# Side-chain replacements in a minibinder against the ferric uptake regulation protein

The target was the ferric uptake regulation protein from Bacteroidales.

Target sequence: MIVTSLEDLRSRLRAYVSENGLRHTPERYSILEVAYNLKKIFTPDDLFDLTRENGLPVSLSTVYNTLTLLERCGIVLRLPSPETKYQYLMASFAEQCPLLFCTECAQFSTYYRRNVKSILADKDLRPPRFSYRQAIICLYGICDKCRKKQSALKKAADKAAPKKKK

Starting minibinder, 86 residues: SEEEQERIDELMEEVFDEVQLLIDLLEDGEDGADEAYERIRAKLEELKRLMSPEEYQAFMEDVMMFAGMNADDATAERVRAFIRSQ

Modelled complex:
Amino acid sequence: MIVTSLEDLRSRLRAYVSENGLRHTPERYSILEVAYNLKKIFTPDDLFDLTRENGLPVSLSTVYNTLTLLERCGIVLRLPSPETKYQYLMASFAEQCPLLFCTECAQFSTYYRRNVKSILADKDLRPPRFSYRQAIICLYGICDKCRKKQSALKKAADKAAPKKKK
Amino acid sequence: SEEEQERIDELMEEVFDEVQLLIDLLEDGEDGADEAYERIRAKLEELKRLMSPEEYQAFMEDVMMFAGMNADDATAERVRAFIRSQ
Repeated sequence: MIVTSLEDLRSRLRAYVSENGLRHTPERYSILEVAYNLKKIFTPDDLFDLTRENGLPVSLSTVYNTLTLLERCGIVLRLPSPETKYQYLMASFAEQCPLLFCTECAQFSTYYRRNVKSILADKDLRPPRFSYRQAIICLYGICDKCRKKQSALKKAADKAAPKKKK
Repeated sequence: SEEEQERIDELMEEVFDEVQLLIDLLEDGEDGADEAYERIRAKLEELKRLMSPEEYQAFMEDVMMFAGMNADDATAERVRAFIRSQ
């Protein structure tokens, strides 16, 4: 399974709204489409800016409220971030591609390997007394760019250090 | 078929690997981007023949998302524009 289609996501939102006795509003589905098309990690401000560029007459508070709803129904994932602002990603992508968080530059990246879904579906990962709806992998470490920068700084420091004479 | 699905899975993994290589080449300003574009194009052409139109479009969306996750904004936009044209 690759990416859940936009229509699948609309159906998921529709079902959630009906199950919880909420009103169906066209704005929510328009915001969902804009979020689907961002193709990156985004903030509520990123999403709001794009709604304005697309000519959607929605307020920032409507964007925030819609994101809360999308998170609750499992369409977007709110990422753990050391920033004070919230970051979001389409959950369907995160479920198939591990997130890589660099503790040096605080940037997320990802990679793809075909066996990730089978690893996440392993029944040995099922916790007792807990019902989960989704699972993701997030690895914390140091990205290649930061590793190379640190290596270059170490080489420069070693070169600048006084040579130890015998 | 099982054989076709295994080939599809292999190609998908290769496309993501080539896209990452392309991103690295573009961001570092190194030579080889044209060859990477051609290798990606060839793999996408094969995937297009093996996948349904719906599956192929969904894969293309995944590749564009991958580019947005792993490249700076300018490079991501170049890669996404290329992918979208395929």

All structures and binding outcomes described here were predicted by computation, and none was measured.

## Binder helix 1 and the target's Y112–R114 loop

Round 1 made the replacement E6Q in helix 1 of the binder, where the glutamate only grazed target R114. The variant was neither a better nor a poorer predicted binder, and the starting sequence remained the working design. Q6 had no lasting contact with the target, while binder A58 came to rest against target V3. The charge at position 6 probably contributed little at this stage.

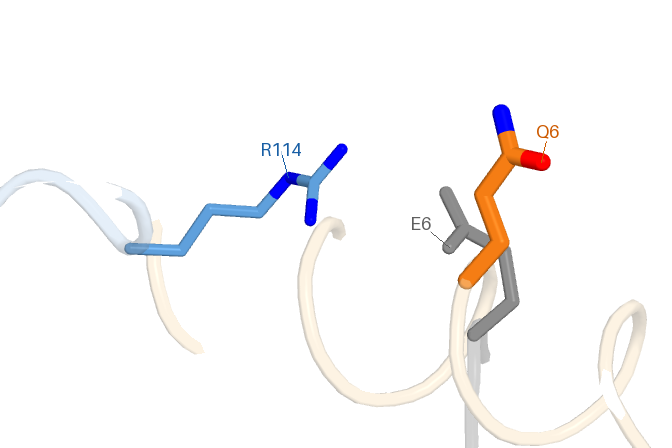
E6Q is shown beside target R114, with the old side chain in gray, the new one in orange and the target's residue in blue. Here and below, any dashes link polar atoms that lie close in one sampled model; only those that persist from model to model count as bonds in the text.

In round 2, F16Y added a hydroxyl to a helix 1 ring that lay against target Y112. The result was a far poorer predicted binder and was set aside. No reliable bound arrangement emerged, so the cause can only be inferred: the hydroxyl may have lacked either room or a hydrogen-bonding partner.

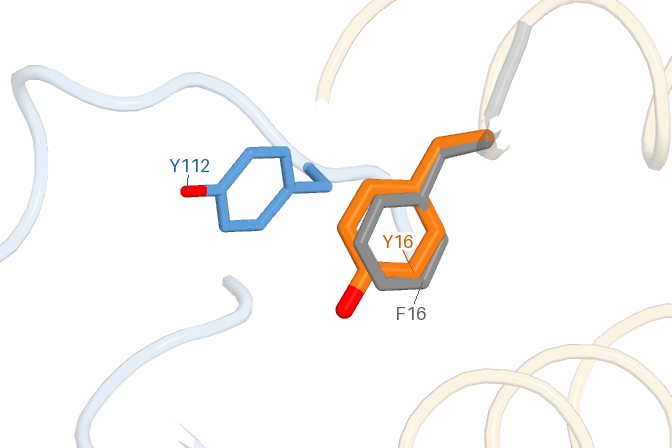
F16Y is laid onto the earlier design's pose, next to target Y112.

Round 3 introduced E13D, shortening a helix 1 glutamate that rested on target Y112 and R113 and formed salt bridges with R113 and R114. This gave a poorer predicted binder, and E13 was retained. D13 reached only target R114, with which it kept a salt bridge. Binder D17 lost its bridge to target R113, although binder M69 gained contact with target S109. Aspartate has the same charge but one methylene fewer, which suggests that reach mattered here.

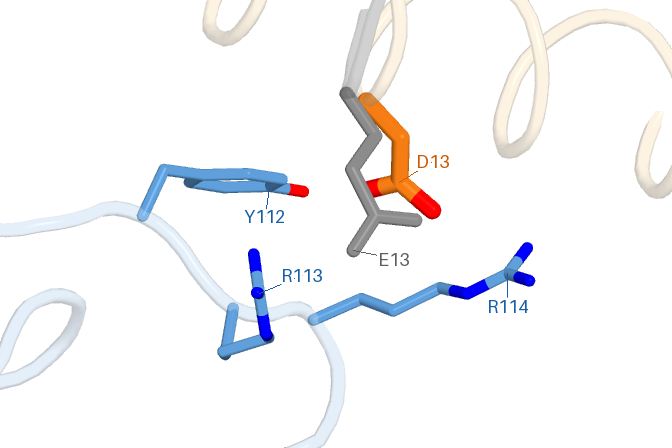
E13D is shown with target Y112, R113 and R114.

## Binder helices 3 and 4

Round 4 moved to helix 4 with R80Q, at an arginine that lightly brushed target K39. The variant was a better predicted binder and became the working design. Q80 touched the lysine just as lightly, but new contacts appeared between binder M12 and target M1, binder E13 and target R114, and binder A58 and target V3. Removing a positive charge near a lysine plausibly relieved repulsion.

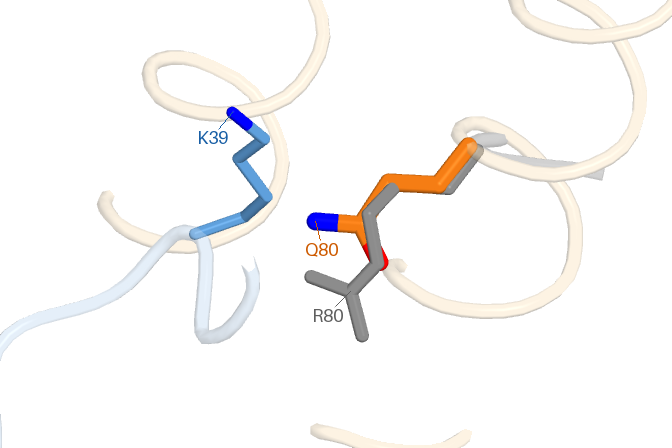
R80Q is shown near target K39.

Round 5 tested M69V in helix 3, where the methionine nestled among target I41, L89, F93, S109 and T110. A far poorer predicted binder resulted, and the methionine stayed. The complex could not be modelled with confidence. Valine is nonpolar but short, and it may have left this largely hydrophobic pocket underfilled.

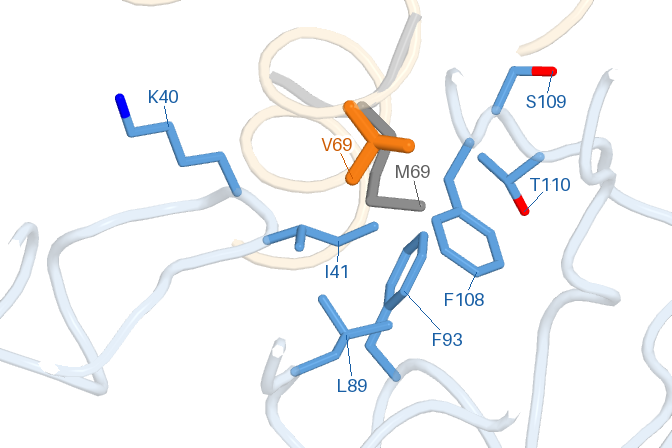
M69V is overlaid on the earlier design's pose among target residues including I41, L89, F93 and T110.

Round 6 combined E55L and M69Y, both in helix 3. E55 had leaned on target V3, and M69 had occupied the pocket around target I41, L89 and F93. The pair made a much poorer predicted binder and was discarded. No dependable pose was obtained. A rigid, hydroxyl-bearing ring might have fitted the pocket badly, but the effects of the two replacements could not be separated.

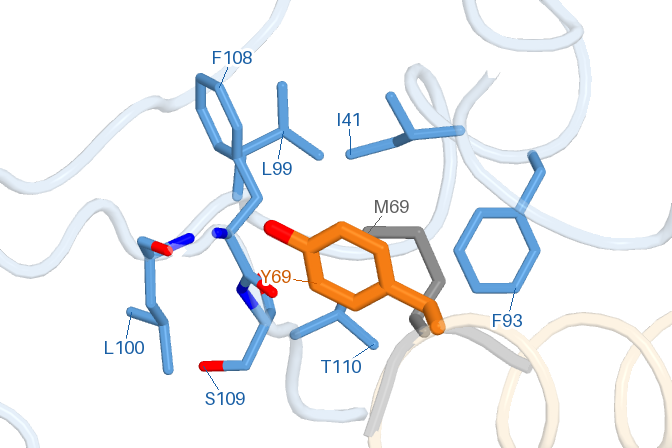
M69Y is placed on the earlier design's pose, with target residues including I41, F93, F108 and T110.

In round 7, E55V alone changed the glutamate lying against target V3. The variant was a comparable predicted binder, so the working design stood. V55 kept the contact with target V3, and binder E61 gained packing against target K39. Since an acid and a small nonpolar residue served about equally, this contact seemed not to depend on charge.

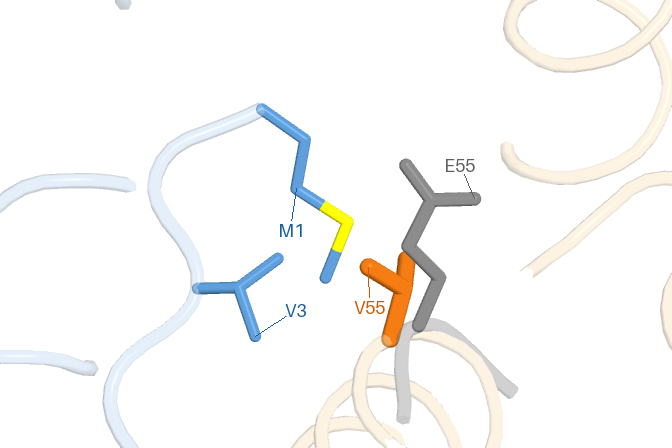
E55V is shown with target M1 and V3.

## Around the target's R114 and K39

Round 8 applied E13D to the working design, which now carried Q80. Here E13 lay against target Y112 and R114, holding the latter through both a salt bridge and a hydrogen bond to its backbone. The aspartate version was a far poorer predicted binder and was rejected. D13 preserved only the salt bridge. Binder E6 also lost a bridge to target R114, and binder D62 a hydrogen bond to target Q96. The shorter acid could apparently pair with the arginine's charge without reaching the rest of the loop.

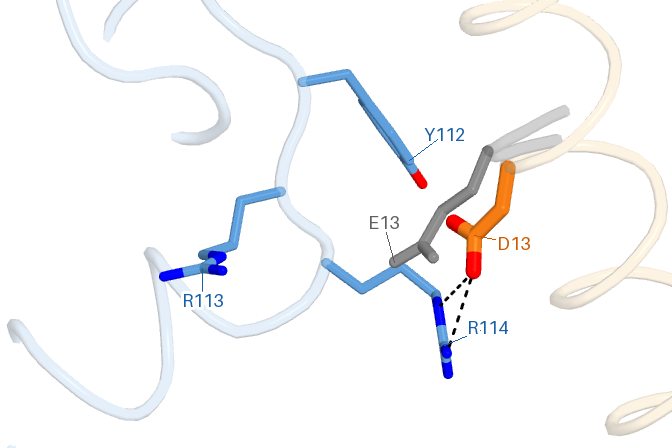
E13D is drawn against target Y112, R113 and R114.

Round 9 made Q80D, placing an acid where the helix 4 glutamine skimmed target K39. This was a poorer predicted binder, and Q80 was kept. D80 made no persistent target contact, and binder M65 lost its contact with target K40. An opposite charge near the lysine was therefore not sufficient. Glutamine outperformed both arginine and aspartate, perhaps because the site suited a neutral polar group of intermediate reach.

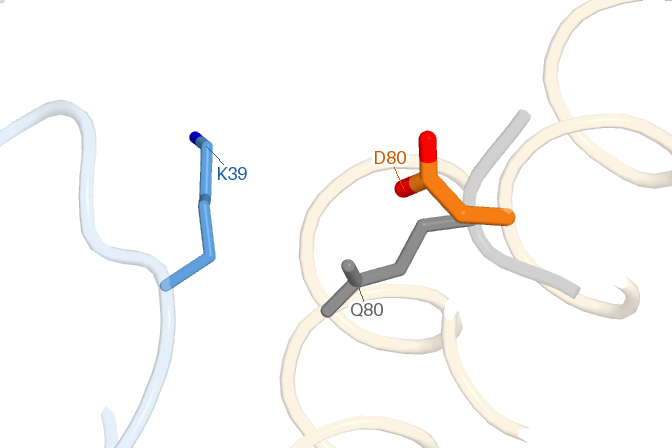
Q80D is shown beside target K39.

In round 10, E13M put a nonpolar chain of similar length in place of the glutamate that touched target Y112 and bonded to the side chain and backbone of R114. The design became a far poorer predicted binder, and the replacement was dropped. The variant could not be placed reliably on the target. Taken with the aspartate results, this implied that position 13 needed the carboxylate as well as the length.

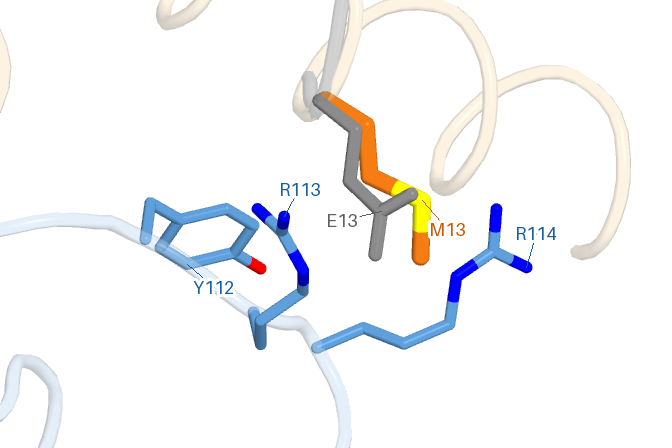
E13M is superimposed on the earlier design's pose near target Y112, R113 and R114.

Round 11 tried E10L at a helix 1 glutamate in marginal contact with target R114. As a predicted binder, the variant was about level with the working design and was not adopted. L10 was equally marginal, and binder E6 lost its salt bridge to target R114. Neither that bridge nor E10 appeared essential.

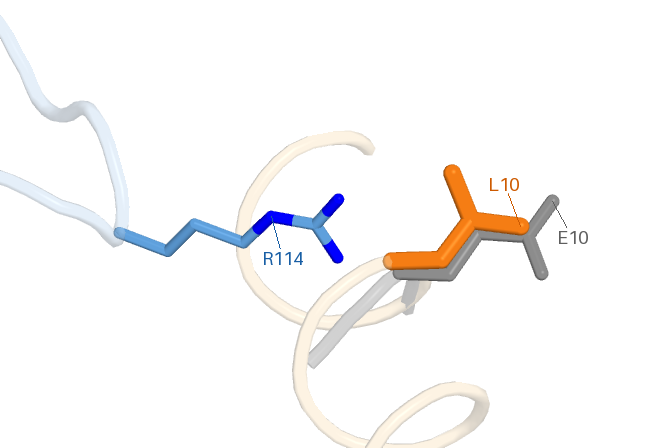
E10L is shown next to target R114.

## Binder helix 3 and the target surface around F93

Round 12 introduced M69W at the methionine surrounded by target I41, L89, F93, S109 and T110. It yielded a far poorer predicted binder, leaving the working design unchanged. There was no trustworthy pose to inspect, but the bulky indole probably exceeded the available space.

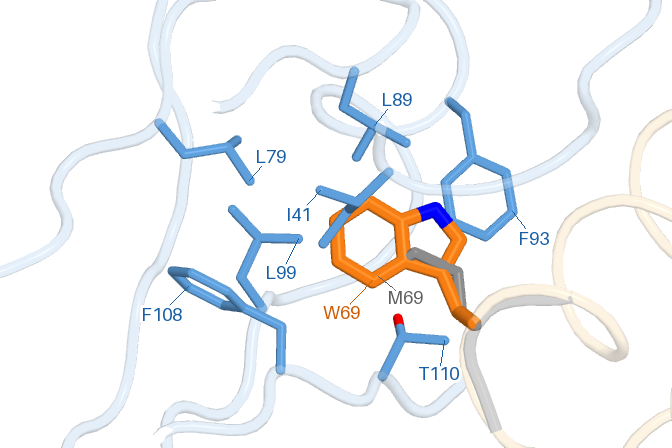
M69W is laid onto the earlier design's pose among target residues including I41, L89, F93 and F108.

Round 13 paired G68S with M69Q in helix 3. The glycine had only glancing contact with target K39 and K40, while the methionine sat against target I41, L89, F93 and their neighbours. This variant was a much poorer predicted binder and was not carried forward. Its placement on the target was uncertain. Burying a polar amide among nonpolar residues is generally costly, although the added serine side chain could also have contributed.

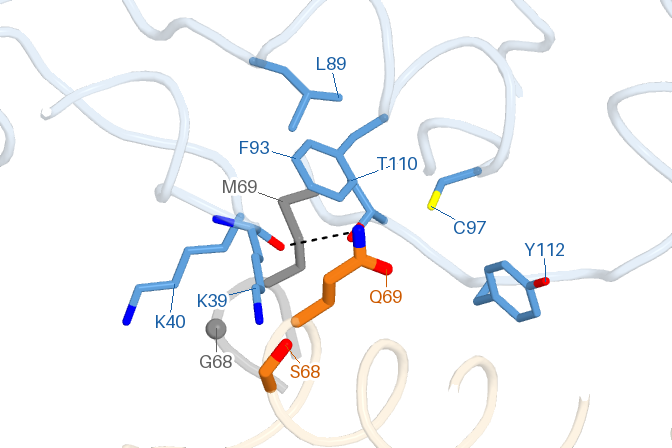
G68S and M69Q are overlaid on the earlier design's pose, with target residues including K39, K40, L89 and F93.

In round 14, F66Q replaced a helix 3 ring that lay against target F93, T110 and Y111. The outcome was a far poorer predicted binder, so F66 remained. Q66 touched target Y112 instead, and both the salt bridge from binder E6 to target R114 and the hydrogen bond from binder D62 to target Q96 disappeared. A polar amide may have been ill suited to this partly aromatic surface.

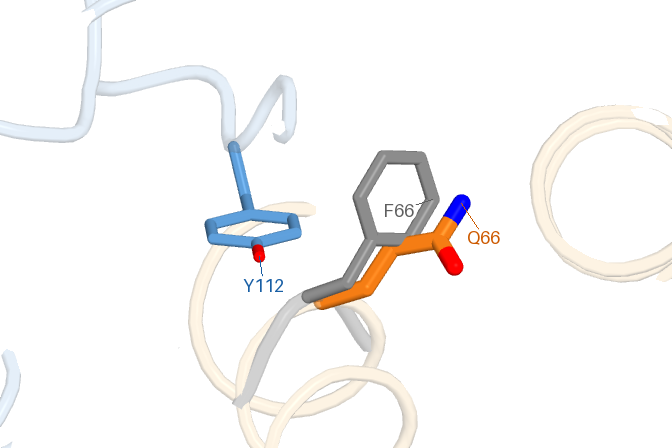
F66Q is shown near target Y112, with the old binder laid onto the new pose.

## Charged and nonpolar contacts of binder helices 1 and 3

Round 15 brought together E10D in helix 1 and M64E in helix 3. E10 had scarcely reached target R114, and M64 had rested on target K39. Together they produced a better predicted binder, which became the working design. D10 formed a salt bridge with target R114, and E64 stayed against target K39. Binder E61 gained a hydrogen bond to target Y36, while binder F66 lost contact with target F93. Both acids plausibly complemented their basic neighbours, but neither could be credited alone.

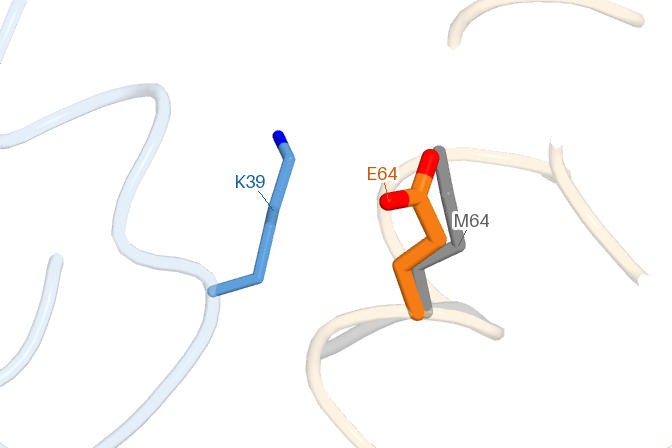
M64E is shown with target K39.

Round 16 made E13D in this new background, where the glutamate contacted target Y112, R113 and R114, with a salt bridge and a backbone hydrogen bond to R114. The variant was a far poorer predicted binder, and glutamate was again retained. Only the salt bridge survived at D13. Binder M12 parted from target Y112, binder D17 lost its bridge to target R113, and binder D62 left target F93. The nearby D10 evidently did not compensate for the lost reach.

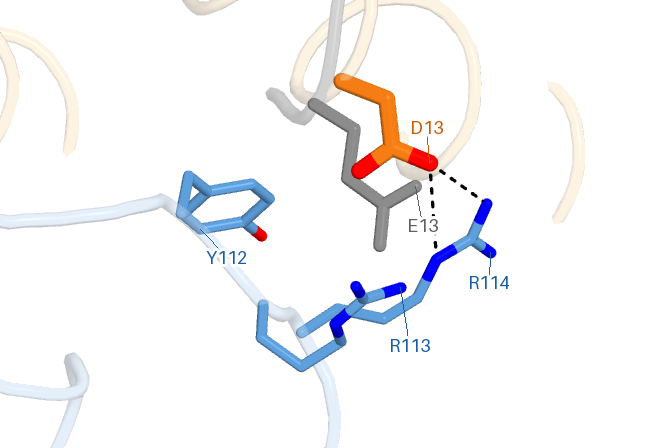
E13D appears alongside target Y112, R113 and R114.

Round 17 tested M69I at the helix 3 methionine enclosed by target I41, L89, F93, S109 and T110. This was a better predicted binder and took over as the working design. I69 touched the same residues, so the contacts alone did not explain the gain. Isoleucine is close to methionine in volume but less flexible, and it may have filled the pocket more completely than valine while costing less to immobilize than methionine.

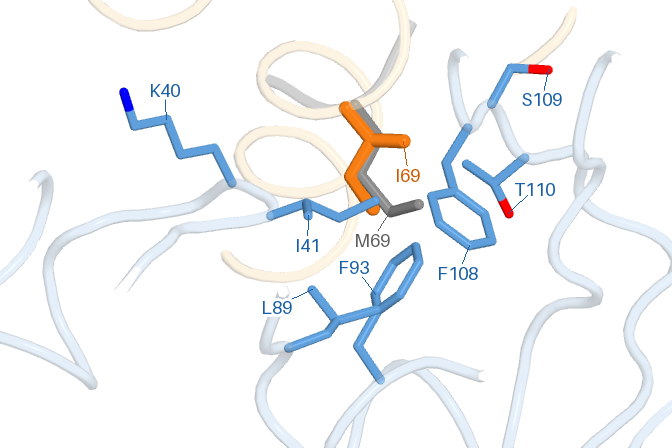
M69I is shown among target residues including I41, L89, F93, S109 and T110.

Round 18 combined E45K in helix 2 with F66A in helix 3. E45 had no consistent target contact, whereas F66 lay against target T110 and Y111. The variant was about as good a predicted binder as the working design, which was kept. K45 likewise did not engage the target, A66 just brushed target F93 and T110, and binder I69 gained contact with target K40. Unless E45K masked a loss, the ring was dispensable, and the F66Q penalty more likely arose from introducing glutamine.

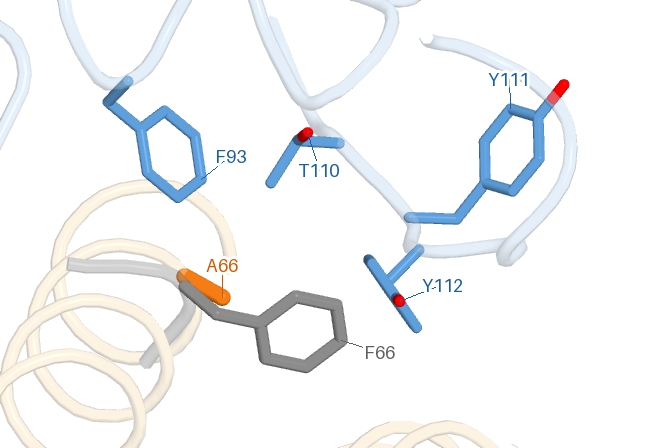
F66A is shown with target F93, T110, Y111 and Y112.

## The interface as a whole

The best design overall came from round 17 and carried E10D, M64E, M69I and R80Q. It was a far better predicted binder than the starting sequence, and its interface was modelled with confidence.

Final sequence: SEEEQERIDDLMEEVFDEVQLLIDLLEDGEDGADEAYERIRAKLEELKRLMSPEEYQAFMEDVEMFAGINADDATAERVQAFIRSQ

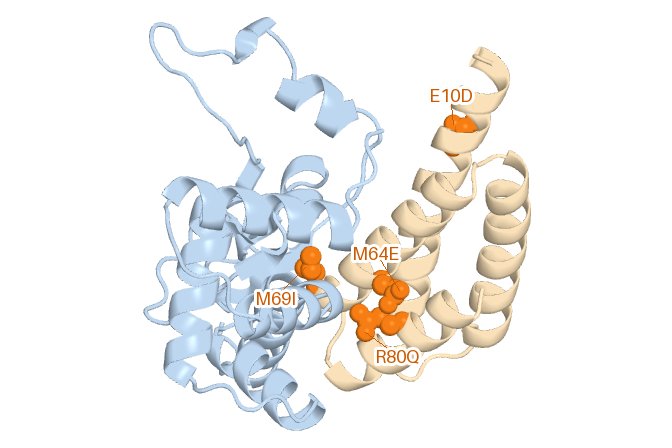
The whole final complex is shown with the target in pale blue, the binder in pale orange and the side chains that differ from the start as orange spheres.

On binder helix 1, the predictions favored an acidic face toward target R113 and R114. Glutamate at position 13 was central, apparently supplying both charge and reach, and aspartate and methionine were poor substitutes. Binder E6, D10 and D17 added salt bridges, although positions 6 and 10 tolerated uncharged residues when tested. Binder M12 and F16 lay against target Y112, with phenylalanine strongly preferred to tyrosine at position 16.

On binder helix 3, the predictions favored a medium-sized nonpolar residue at position 69, isoleucine ahead of methionine, facing target I41, L89 and F93. Valine and tryptophan were disfavored there, as were the paired replacements containing tyrosine or glutamine. Binder M65 extended the nonpolar contact and binder N70 bonded to the backbone of target T110, though neither was varied. Position 66 accepted phenylalanine or, alongside E45K, alanine, but not glutamine.

Around target K39, the favored design placed the binder's acidic E61 and E64 against the lysine and a neutral Q80 in a hydrogen bond with its backbone. At position 80, the predictions favored keeping that amide and avoiding both arginine and aspartate.